# Shaping a nanobody against the chaperone FliS

The target is FliS, a flagellar secretion chaperone from Sphingomonadales, or possibly one domain of it. Its binding site is a helical surface where nonpolar side chains lie among serine, glutamate and arginine residues.

Target sequence: MYMGQQPMKALKRYAAVDTGSRVEGASPHQLVKILFDELLLALDTSALALKAGDRHKCLDRQTRALAILHALETSLDHDRGGEVALSLAIVYREVRRRTLQATSTGEAASMEDARGFIAEIASAWNQIG

Starting nanobody: QVQLVESGGGMVQPGGSLRLSCAASGFTFSKKNMSWVRRAPGKGPEWVSTISGKDDSTNYADSVKGRFTISRDNAKNTLYLQMNSLKPEDTALYYCAAELLRFFYSHWGQGTQVTVSS

Predicted starting complex, target first:
């Protein structure tokens, strides 16, 4: 199991902000799936806003993406997750770095790269469930 | 059985150089994207560099760009990391890793310690 119980409560809180009742009764696998989907949406929306010059929306959606990333990172159970938890930690770190880089440079490309990393993981995650 | 065995770590003064090697077996090395990942004391793992199995193109973390060079020898199934101008913040356990998805690894070595101190 990649997550402990206390991180599950935190993840449910973050997910419920935008998804409502979808998180009630969700398994750990389903909750992570919801958070990956919400992360992809936040990254896509932020990148589109950046390209459109809508700085307020770009930063708002970036803040949402970073909050989801924080919840995912802190939910990792390194004692039980082994090499999978280590790999996920690297993915989340690279996604965070490139997300911040996009607003620093004004270029959406690094955020679109970050989106791609998550999409690959989310696809593999869905096939496990 | 997939095996990745790192070597070449050690103690070095700031400004020094080291060359790490990773001997690979049990898979088609020449087709795999291969990475170096490091883990500093008290920190989570950090990607350092990747070399593509498709075209040998390379990418580096900003913190090492210009100082580190990743390379591979497909005839010897060996991955290398040339580390120059080493700094104390480069102190870490360095892992060789075979990529499954971008920044997600299917196999890891046990690591070789690099310590940079005066």
């Amino acid at each position: 199991m990649y997550m402990g119980q206390q991180p599950m409560k935190a993840l449910k809180r973050y997910a419920a902000v935008d998804t409502g009742s979808r998180v009630e009764g969700a398994s750990p696998h389903q909750l992570v799936k919801i958070l990956f989907d919400e992360l992809l949406l936040a990254l896509d929306t932020s990148a589109l806003a950046l390209k459109a010059g809508d700085r307020h929306k770009c930063l708002d959606r970036q803040t949402r993406a970073l909050a989801i990333l924080h919840a995912l990172e802190t939910s990792l159970d390194h004692d039980r997750g082994g090499e999978v938890a280590l790999s996920l930690a690297i993915v989340y770190r690279e996604v965070r770095r490139r997300t911040l880089q996009a607003t620093s440079t004004g270029e959406a490309a690094s955020m679109e790269d970050a989106r791609g990393f998550i999409a690959e993981i989310a696809s593999a995650w869905n096939q496990i469930g | 059985q997939v095996q990745l065995v790192e070597s070449g770590g050690g103690m070095v003064q700031p400004g020094g150089s080291l060359r790490l090697s990773c001997a690979a077996s049990g898979f088609t090395f020449s087709k795999k994207n291969m990475s170096w990942v490091r883990r500093a004391p008290g920190k989570g793992p950090e990607w350092v560099s990747t070399i593509s199995g498709k075209d040998d193109s390379t990418n580096y973390a900003d913190s090492v760009k210009g100082r580190f060079t990743i390379s591979r020898d497909n005839a010897k199934n060996t991955l290398y990391l040339q580390m120059n101008s080493l700094k104390p913040e480069d102190t870490a356990l360095y892992y060789c890793a075979a990529e499954l998805l971008r920044f997600f690894y299917s196999h890891w070595g046990q690591g070789t310690q690099v310590t940079v101190s005066s």

Numbering is sequential along each chain and follows no antibody scheme. The nanobody meets the target between Glu83 and Ala124, using its CDR3 loop and some framework residues. All structures and binding effects here are computed, not measured, and may be mistaken. Each trial makes substitutions in the CDR3 of the template, the best nanobody so far.

## 1. Arg102Tyr

Arg102 rests against target Phe117 and holds target Glu120 through a salt bridge and a backbone hydrogen bond. What does Arg102Tyr do?

The variant is predicted to bind far more weakly, and no reliable complex emerges. Tyrosine has no positive charge, so losing the salt bridge is a likely cause.

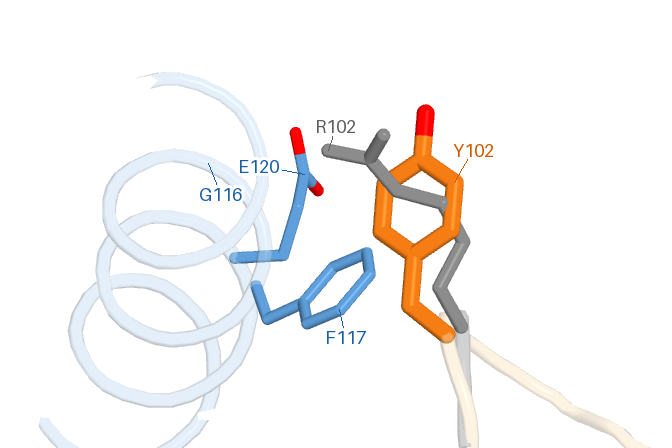
Arg102Tyr, with the old side chain gray, the new one orange, and target Gly116, Phe117 and Glu120 blue. The close-ups each come from a single predicted structure, whose polar contacts are dashed; the text follows the consensus of the predictions, so the two can differ.

## 2. Phe104Leu and Tyr105Leu

Phe104 sits among target Ser87, Leu88, Val91 and Ile121. Tyr105 touches target Ile90, and its backbone hydrogen-bonds to Ser87. How do Phe104Leu and Tyr105Leu fare together?

Predicted affinity falls sharply, leaving the new contacts uncertain. Leucine may fill the space less well than a ring, but either substitution could be responsible.

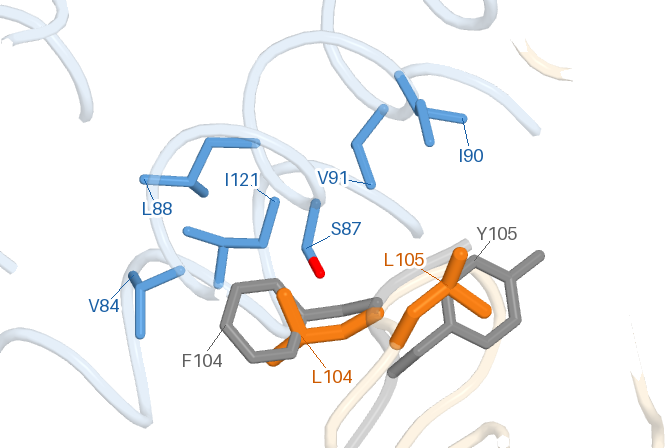
Phe104Leu and Tyr105Leu near target Ser87, Leu88, Ile90, Val91 and Ile121.

## 3. Ser106Arg

Ser106 only grazes target Glu83. What follows from Ser106Arg?

The substitution is computed to be strongly unfavorable, and the nanobody cannot be placed with confidence. Although arginine could in principle pair with glutamate, its bulk may disturb the loop.

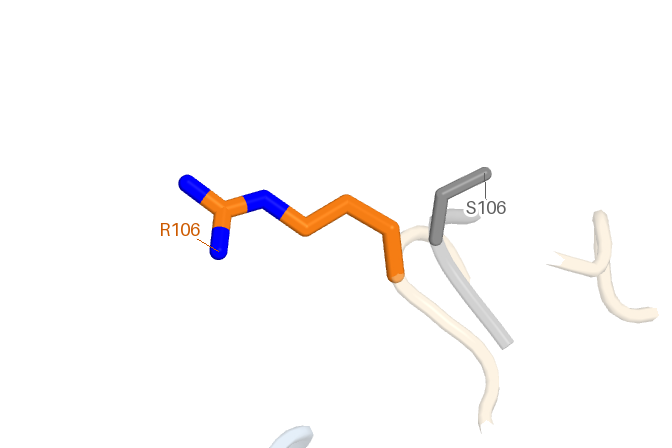
Ser106Arg, with no target residue close enough to be drawn.

## 4. Phe103Asn

Phe103 lies against target Ile90, Val91, Glu94, Arg98 and Phe117. What is the effect of Phe103Asn?

Predicted binding is greatly reduced, with no dependable arrangement of the two proteins. A short polar amide is probably a poor partner for the nonpolar parts of this patch.

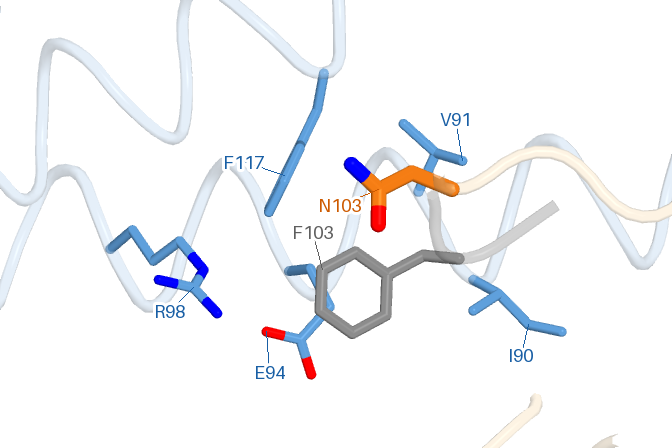
Phe103Asn beside target Ile90, Val91, Glu94, Arg98 and Phe117.

## 5. Phe104Leu

The ring of Phe104 contacts target Ser87, Leu88, Val91 and Ile121. What happens with Phe104Leu alone?

It is predicted to weaken binding greatly, and the interface is again unresolved. This substitution could thus account for trial 2 by itself. Leucine is also hydrophobic, so the ring's size or flatness probably matters.

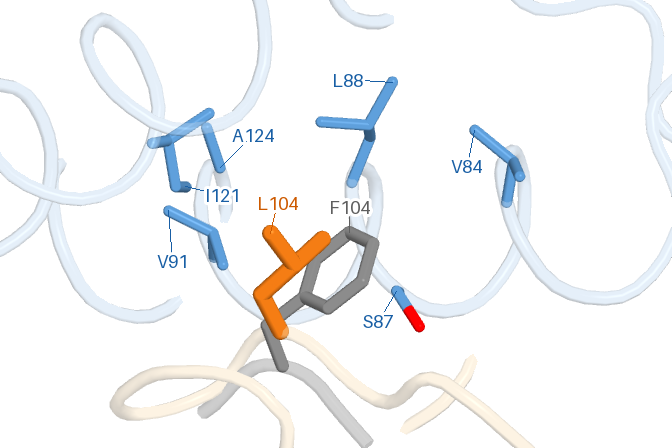
Phe104Leu among target Val84, Ser87, Leu88, Val91, Ile121 and Ala124.

## 6. Tyr105His

Tyr105 leans on target Ile90 while its backbone bonds to target Ser87. How does Tyr105His compare?

The variant is predicted to bind more tightly and becomes the template. His105 keeps the backbone bond but gives up the Ile90 contact. Framework Trp108 gains a backbone hydrogen bond to target Glu83 and a hydrogen bond to Ser87. The smaller ring may let this stretch of the nanobody settle better against the helix.

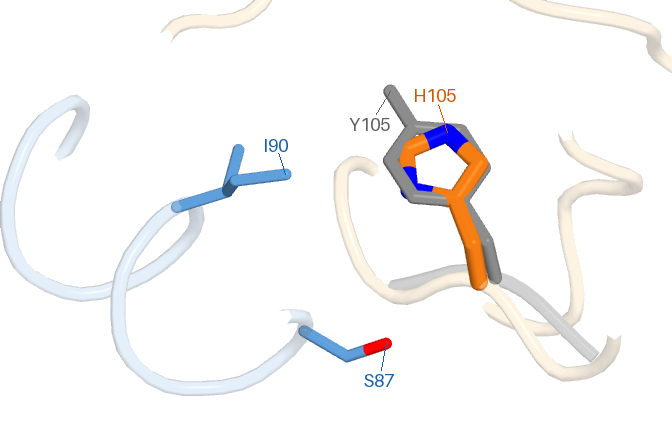
Tyr105His beside target Ser87 and Ile90.

## 7. Arg102Lys

In the new template, Arg102 lies against target Phe117 and Glu120, retaining its salt bridge and backbone bond to the latter. What does Arg102Lys do?

Predicted affinity drops steeply, and no trustworthy contacts can be assigned. Positive charge alone seems insufficient; arginine's longer reach and flat guanidinium group may both matter.

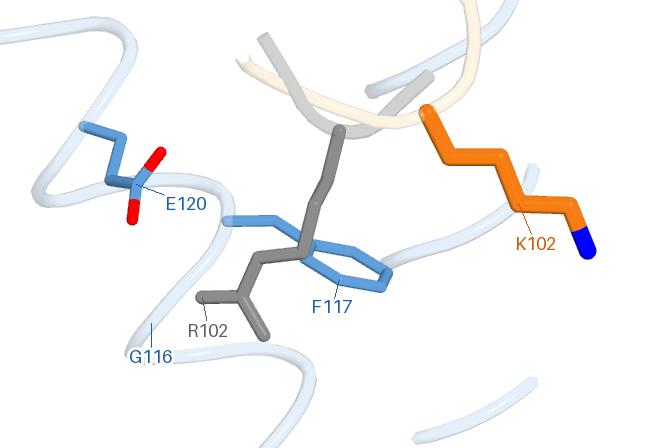
Arg102Lys near target Gly116, Phe117 and Glu120.

## 8. Arg102Leu and His107Asn

Arg102 engages target Phe117 and Glu120, whereas His107 just brushes target Glu83. What comes of combining Arg102Leu with His107Asn?

The pair is computed to be highly unfavorable, with no convincing bound position. Leucine cannot form the salt bridge, a plausible cause, but this trial cannot separate the substitutions.

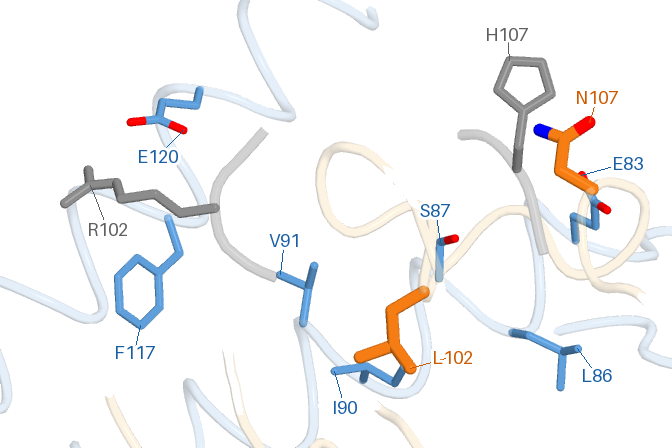
Arg102Leu and His107Asn laid onto the template's pose, with target residues including Glu83, Phe117 and Glu120.

## 9. Arg102Glu

Arg102 pairs with target Glu120 next to target Phe117. How does Arg102Glu fare?

This nanobody is predicted to bind much more weakly, and its placement is uncertain. Glutamate would probably repel Glu120, in addition to losing whatever arginine's shape supplies.

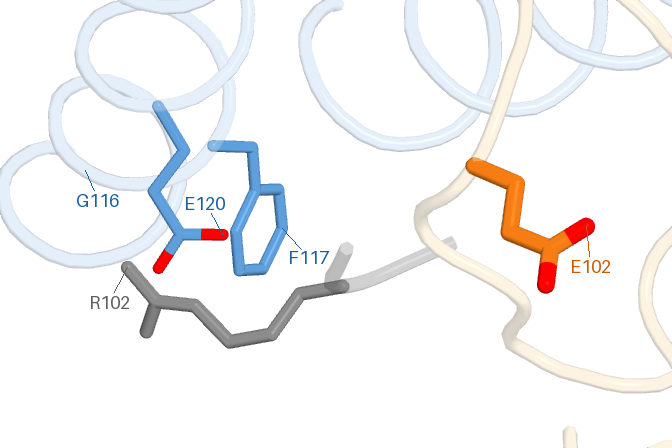
Arg102Glu laid onto the template's pose, near target Gly116, Phe117 and Glu120.

## 10. Phe103Tyr

Phe103 still touches target Ile90, Val91, Glu94, Arg98 and Phe117. What happens when Phe103Tyr adds a hydroxyl?

Predicted binding is sharply reduced, without a credible complex to inspect. The hydroxyl may crowd the patch or become buried without a hydrogen-bond partner.

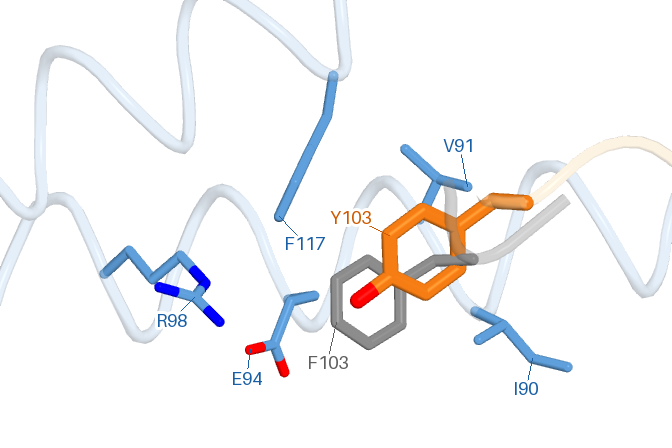
Phe103Tyr among target Ile90, Val91, Glu94, Arg98 and Phe117.

## 11. Phe103Met and Ser106Ala

Phe103 covers that same patch, and Ser106 has only slight contact with target Glu83. What do Phe103Met and Ser106Ala do together?

Predicted affinity rises greatly, and both substitutions join His105 in the template. Met103 contacts only target Glu94 and Phe117, while Ala106 skims target Glu83 and Ser87. Elsewhere, Arg102 gains contact with target Gly116, and the backbone of His107 now hydrogen-bonds to Glu83.

Flexible methionine, small alanine or both may let the loop seat better, though neither can be credited alone. A design can evidently improve even as one side chain touches less of the target.

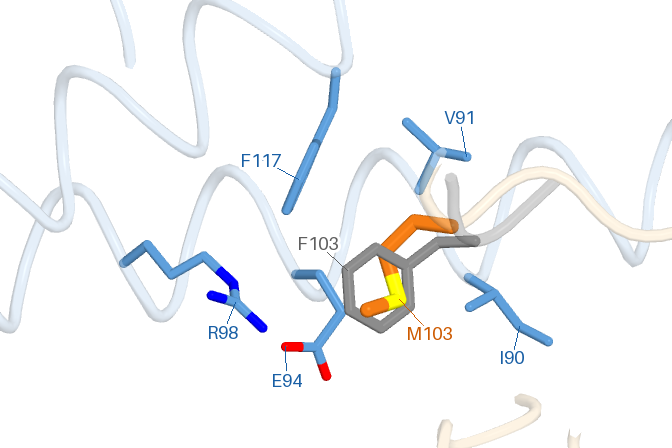
Phe103Met with target Ile90, Val91, Glu94, Arg98 and Phe117.

## 12. Phe104Gln

Phe104 remains nestled against target Ser87, Leu88, Val91 and Ile121. What is the effect of Phe104Gln?

The substitution is predicted to weaken binding severely, and no clear binding mode remains. A flexible polar amide probably cannot replace a ring on this largely hydrophobic surface.

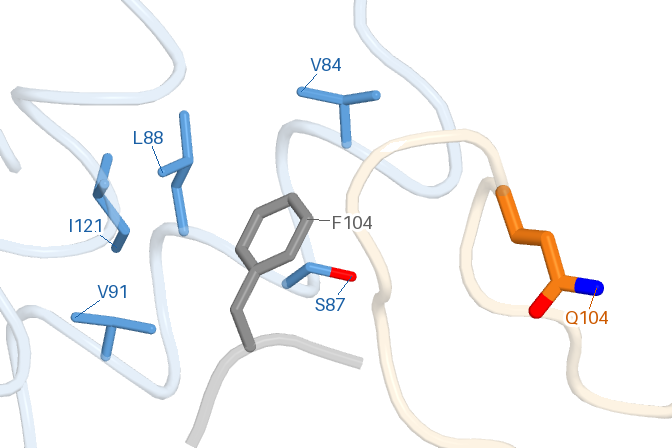
Phe104Gln laid onto the template's pose, near target Val84, Ser87, Leu88, Val91 and Ile121.

## 13. His107Asn

His107 now bonds through its backbone to target Glu83. What follows from His107Asn?

Predicted affinity falls a long way, and the complex is poorly defined. The contacts do not explain this, since asparagine offers the same backbone groups. Histidine may help maintain the loop's shape.

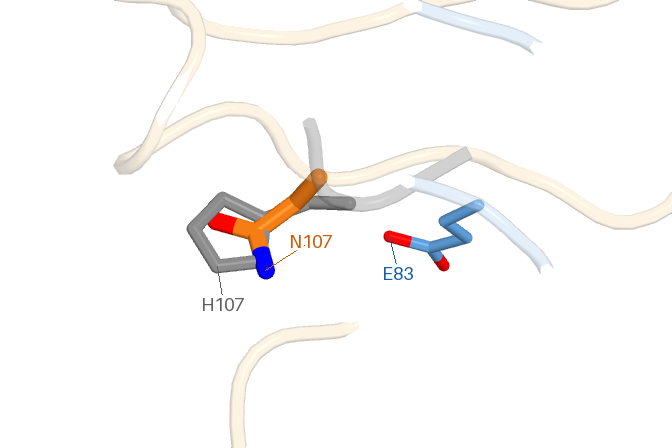
His107Asn laid onto the template's pose, beside target Glu83.

## 14. Phe104Ser and Ala106Ser

Phe104 meets target Ser87, Leu88, Val91 and Ile121, while Ala106 lightly touches target Glu83 and Ser87. How do Phe104Ser and Ala106Ser fare?

Together they are computed to be very unfavorable, and their contacts cannot be established. Loss of the ring is the likelier cause given trials 5 and 12, although restoring Ser106 may contribute.

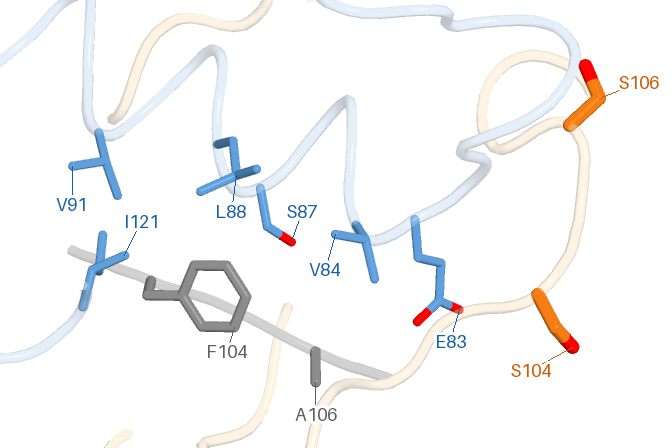
Phe104Ser and Ala106Ser laid onto the template's pose, near target Glu83, Ser87, Leu88, Val91 and Ile121.

## 15. Met103Phe and His105Tyr

Met103 touches target Glu94 and Phe117, and the backbone of His105 bonds to target Ser87. What happens when Met103Phe and His105Tyr restore the starting residues?

The variant is predicted to bind far more weakly, with no secure placement. The larger rings may hinder the loop's seating. Only Ala106 now differs from the starting nanobody, so it appears unable to sustain the gains alone.

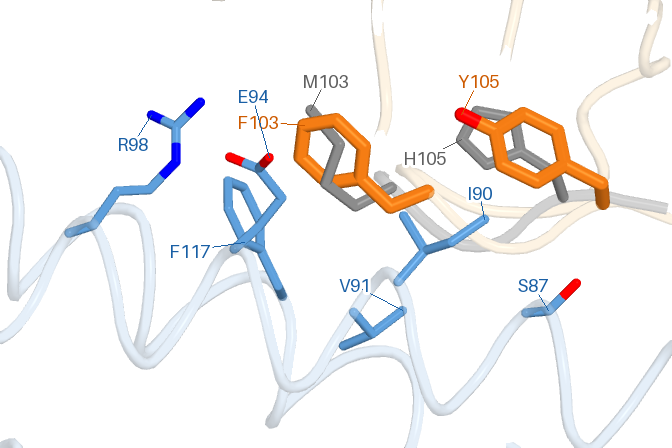
Met103Phe and His105Tyr with target Ser87, Ile90, Val91, Glu94, Arg98 and Phe117.

## 16. Phe104Tyr

Phe104 spans target Ser87, Leu88, Val91 and Ile121. What does Phe104Tyr do?

Predicted binding is essentially unchanged, and the template keeps phenylalanine. Tyr104 retains contact with Ser87, Leu88 and Val91 but loses Ile121. The aromatic ring seems to be the important feature, and a hydroxyl is tolerated here, unlike at position 103.

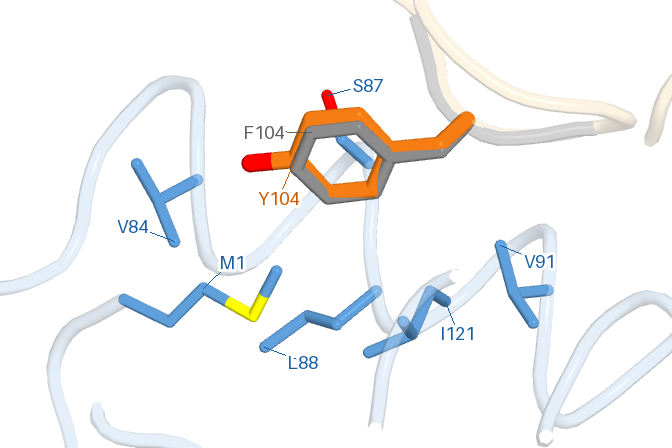
Phe104Tyr with target Met1, Val84, Ser87, Leu88, Val91 and Ile121.

## 17. Leu101Glu and Phe104Arg

Leu101 rests on target Glu120 and Ile121, next to the patch under Phe104. What comes of Leu101Glu with Phe104Arg?

Predicted binding is heavily reduced, and no reliable interface forms. Glu101 may repel Glu120, and Arg104 would bring charge onto a nonpolar surface. Either could contribute.

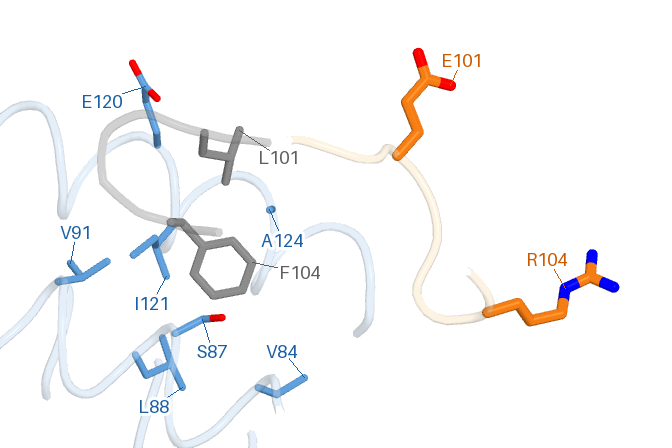
Leu101Glu and Phe104Arg laid onto the template's pose, near target Ser87, Leu88, Val91, Glu120 and Ile121.

## 18. Leu101Lys

Leu101 touches both acidic Glu120 and nonpolar Ile121 on the target. How does Leu101Lys compare?

It is predicted to weaken binding greatly, leaving the bound geometry in doubt. Any attraction to Glu120 apparently fails to make up for leucine's hydrophobic fit against Ile121.

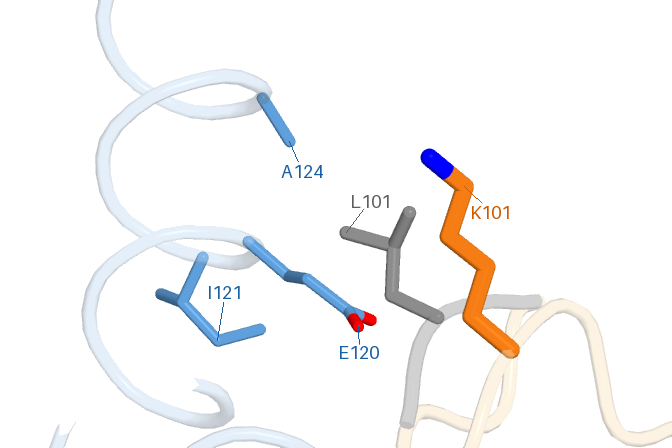
Leu101Lys beside target Glu120, Ile121 and Ala124.

## What this target wants from a binder

The best design is the template from trial 11, carrying Phe103Met, Tyr105His and Ser106Ala. It is predicted to bind far more tightly than the starting nanobody, with moderate confidence in the modelled interface.

Final nanobody: QVQLVESGGGMVQPGGSLRLSCAASGFTFSKKNMSWVRRAPGKGPEWVSTISGKDDSTNYADSVKGRFTISRDNAKNTLYLQMNSLKPEDTALYYCAAELLRMFHAHWGQGTQVTVSS

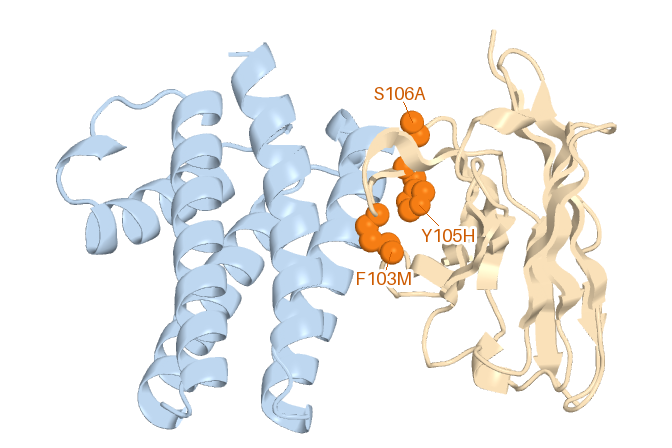
The whole final complex, with the target pale blue, the nanobody pale orange and the side chains that differ from the start as orange spheres.

The predictions favor an interface carried by CDR3. Hydrophobic Leu101 lies against target Ile121, and Arg102 reaches target Gly116, Phe117 and Glu120. Position 104 calls for an aromatic ring, phenylalanine or tyrosine, over target Ser87, Leu88 and Val91. Around these, the preferred combination is flexible Met103, His105 and small Ala106, with His107 retained. The backbones of His105 and His107 bond to target Ser87 and Glu83, respectively.

The framework adds support that these trials leave untested. Val37, Pro45 and Trp108 gather around target Ile90, Trp47 meets target Glu94, and Trp108 also hydrogen-bonds to target Glu83 and Ser87.

The predictions argue against charge at nanobody position 101, replacing Arg102 even with lysine, asparagine or tyrosine at 103, nonaromatic residues at 104, arginine at 106 and asparagine at 107. Despite the site's glutamates, they favor a well-fitted loop over added positive charge.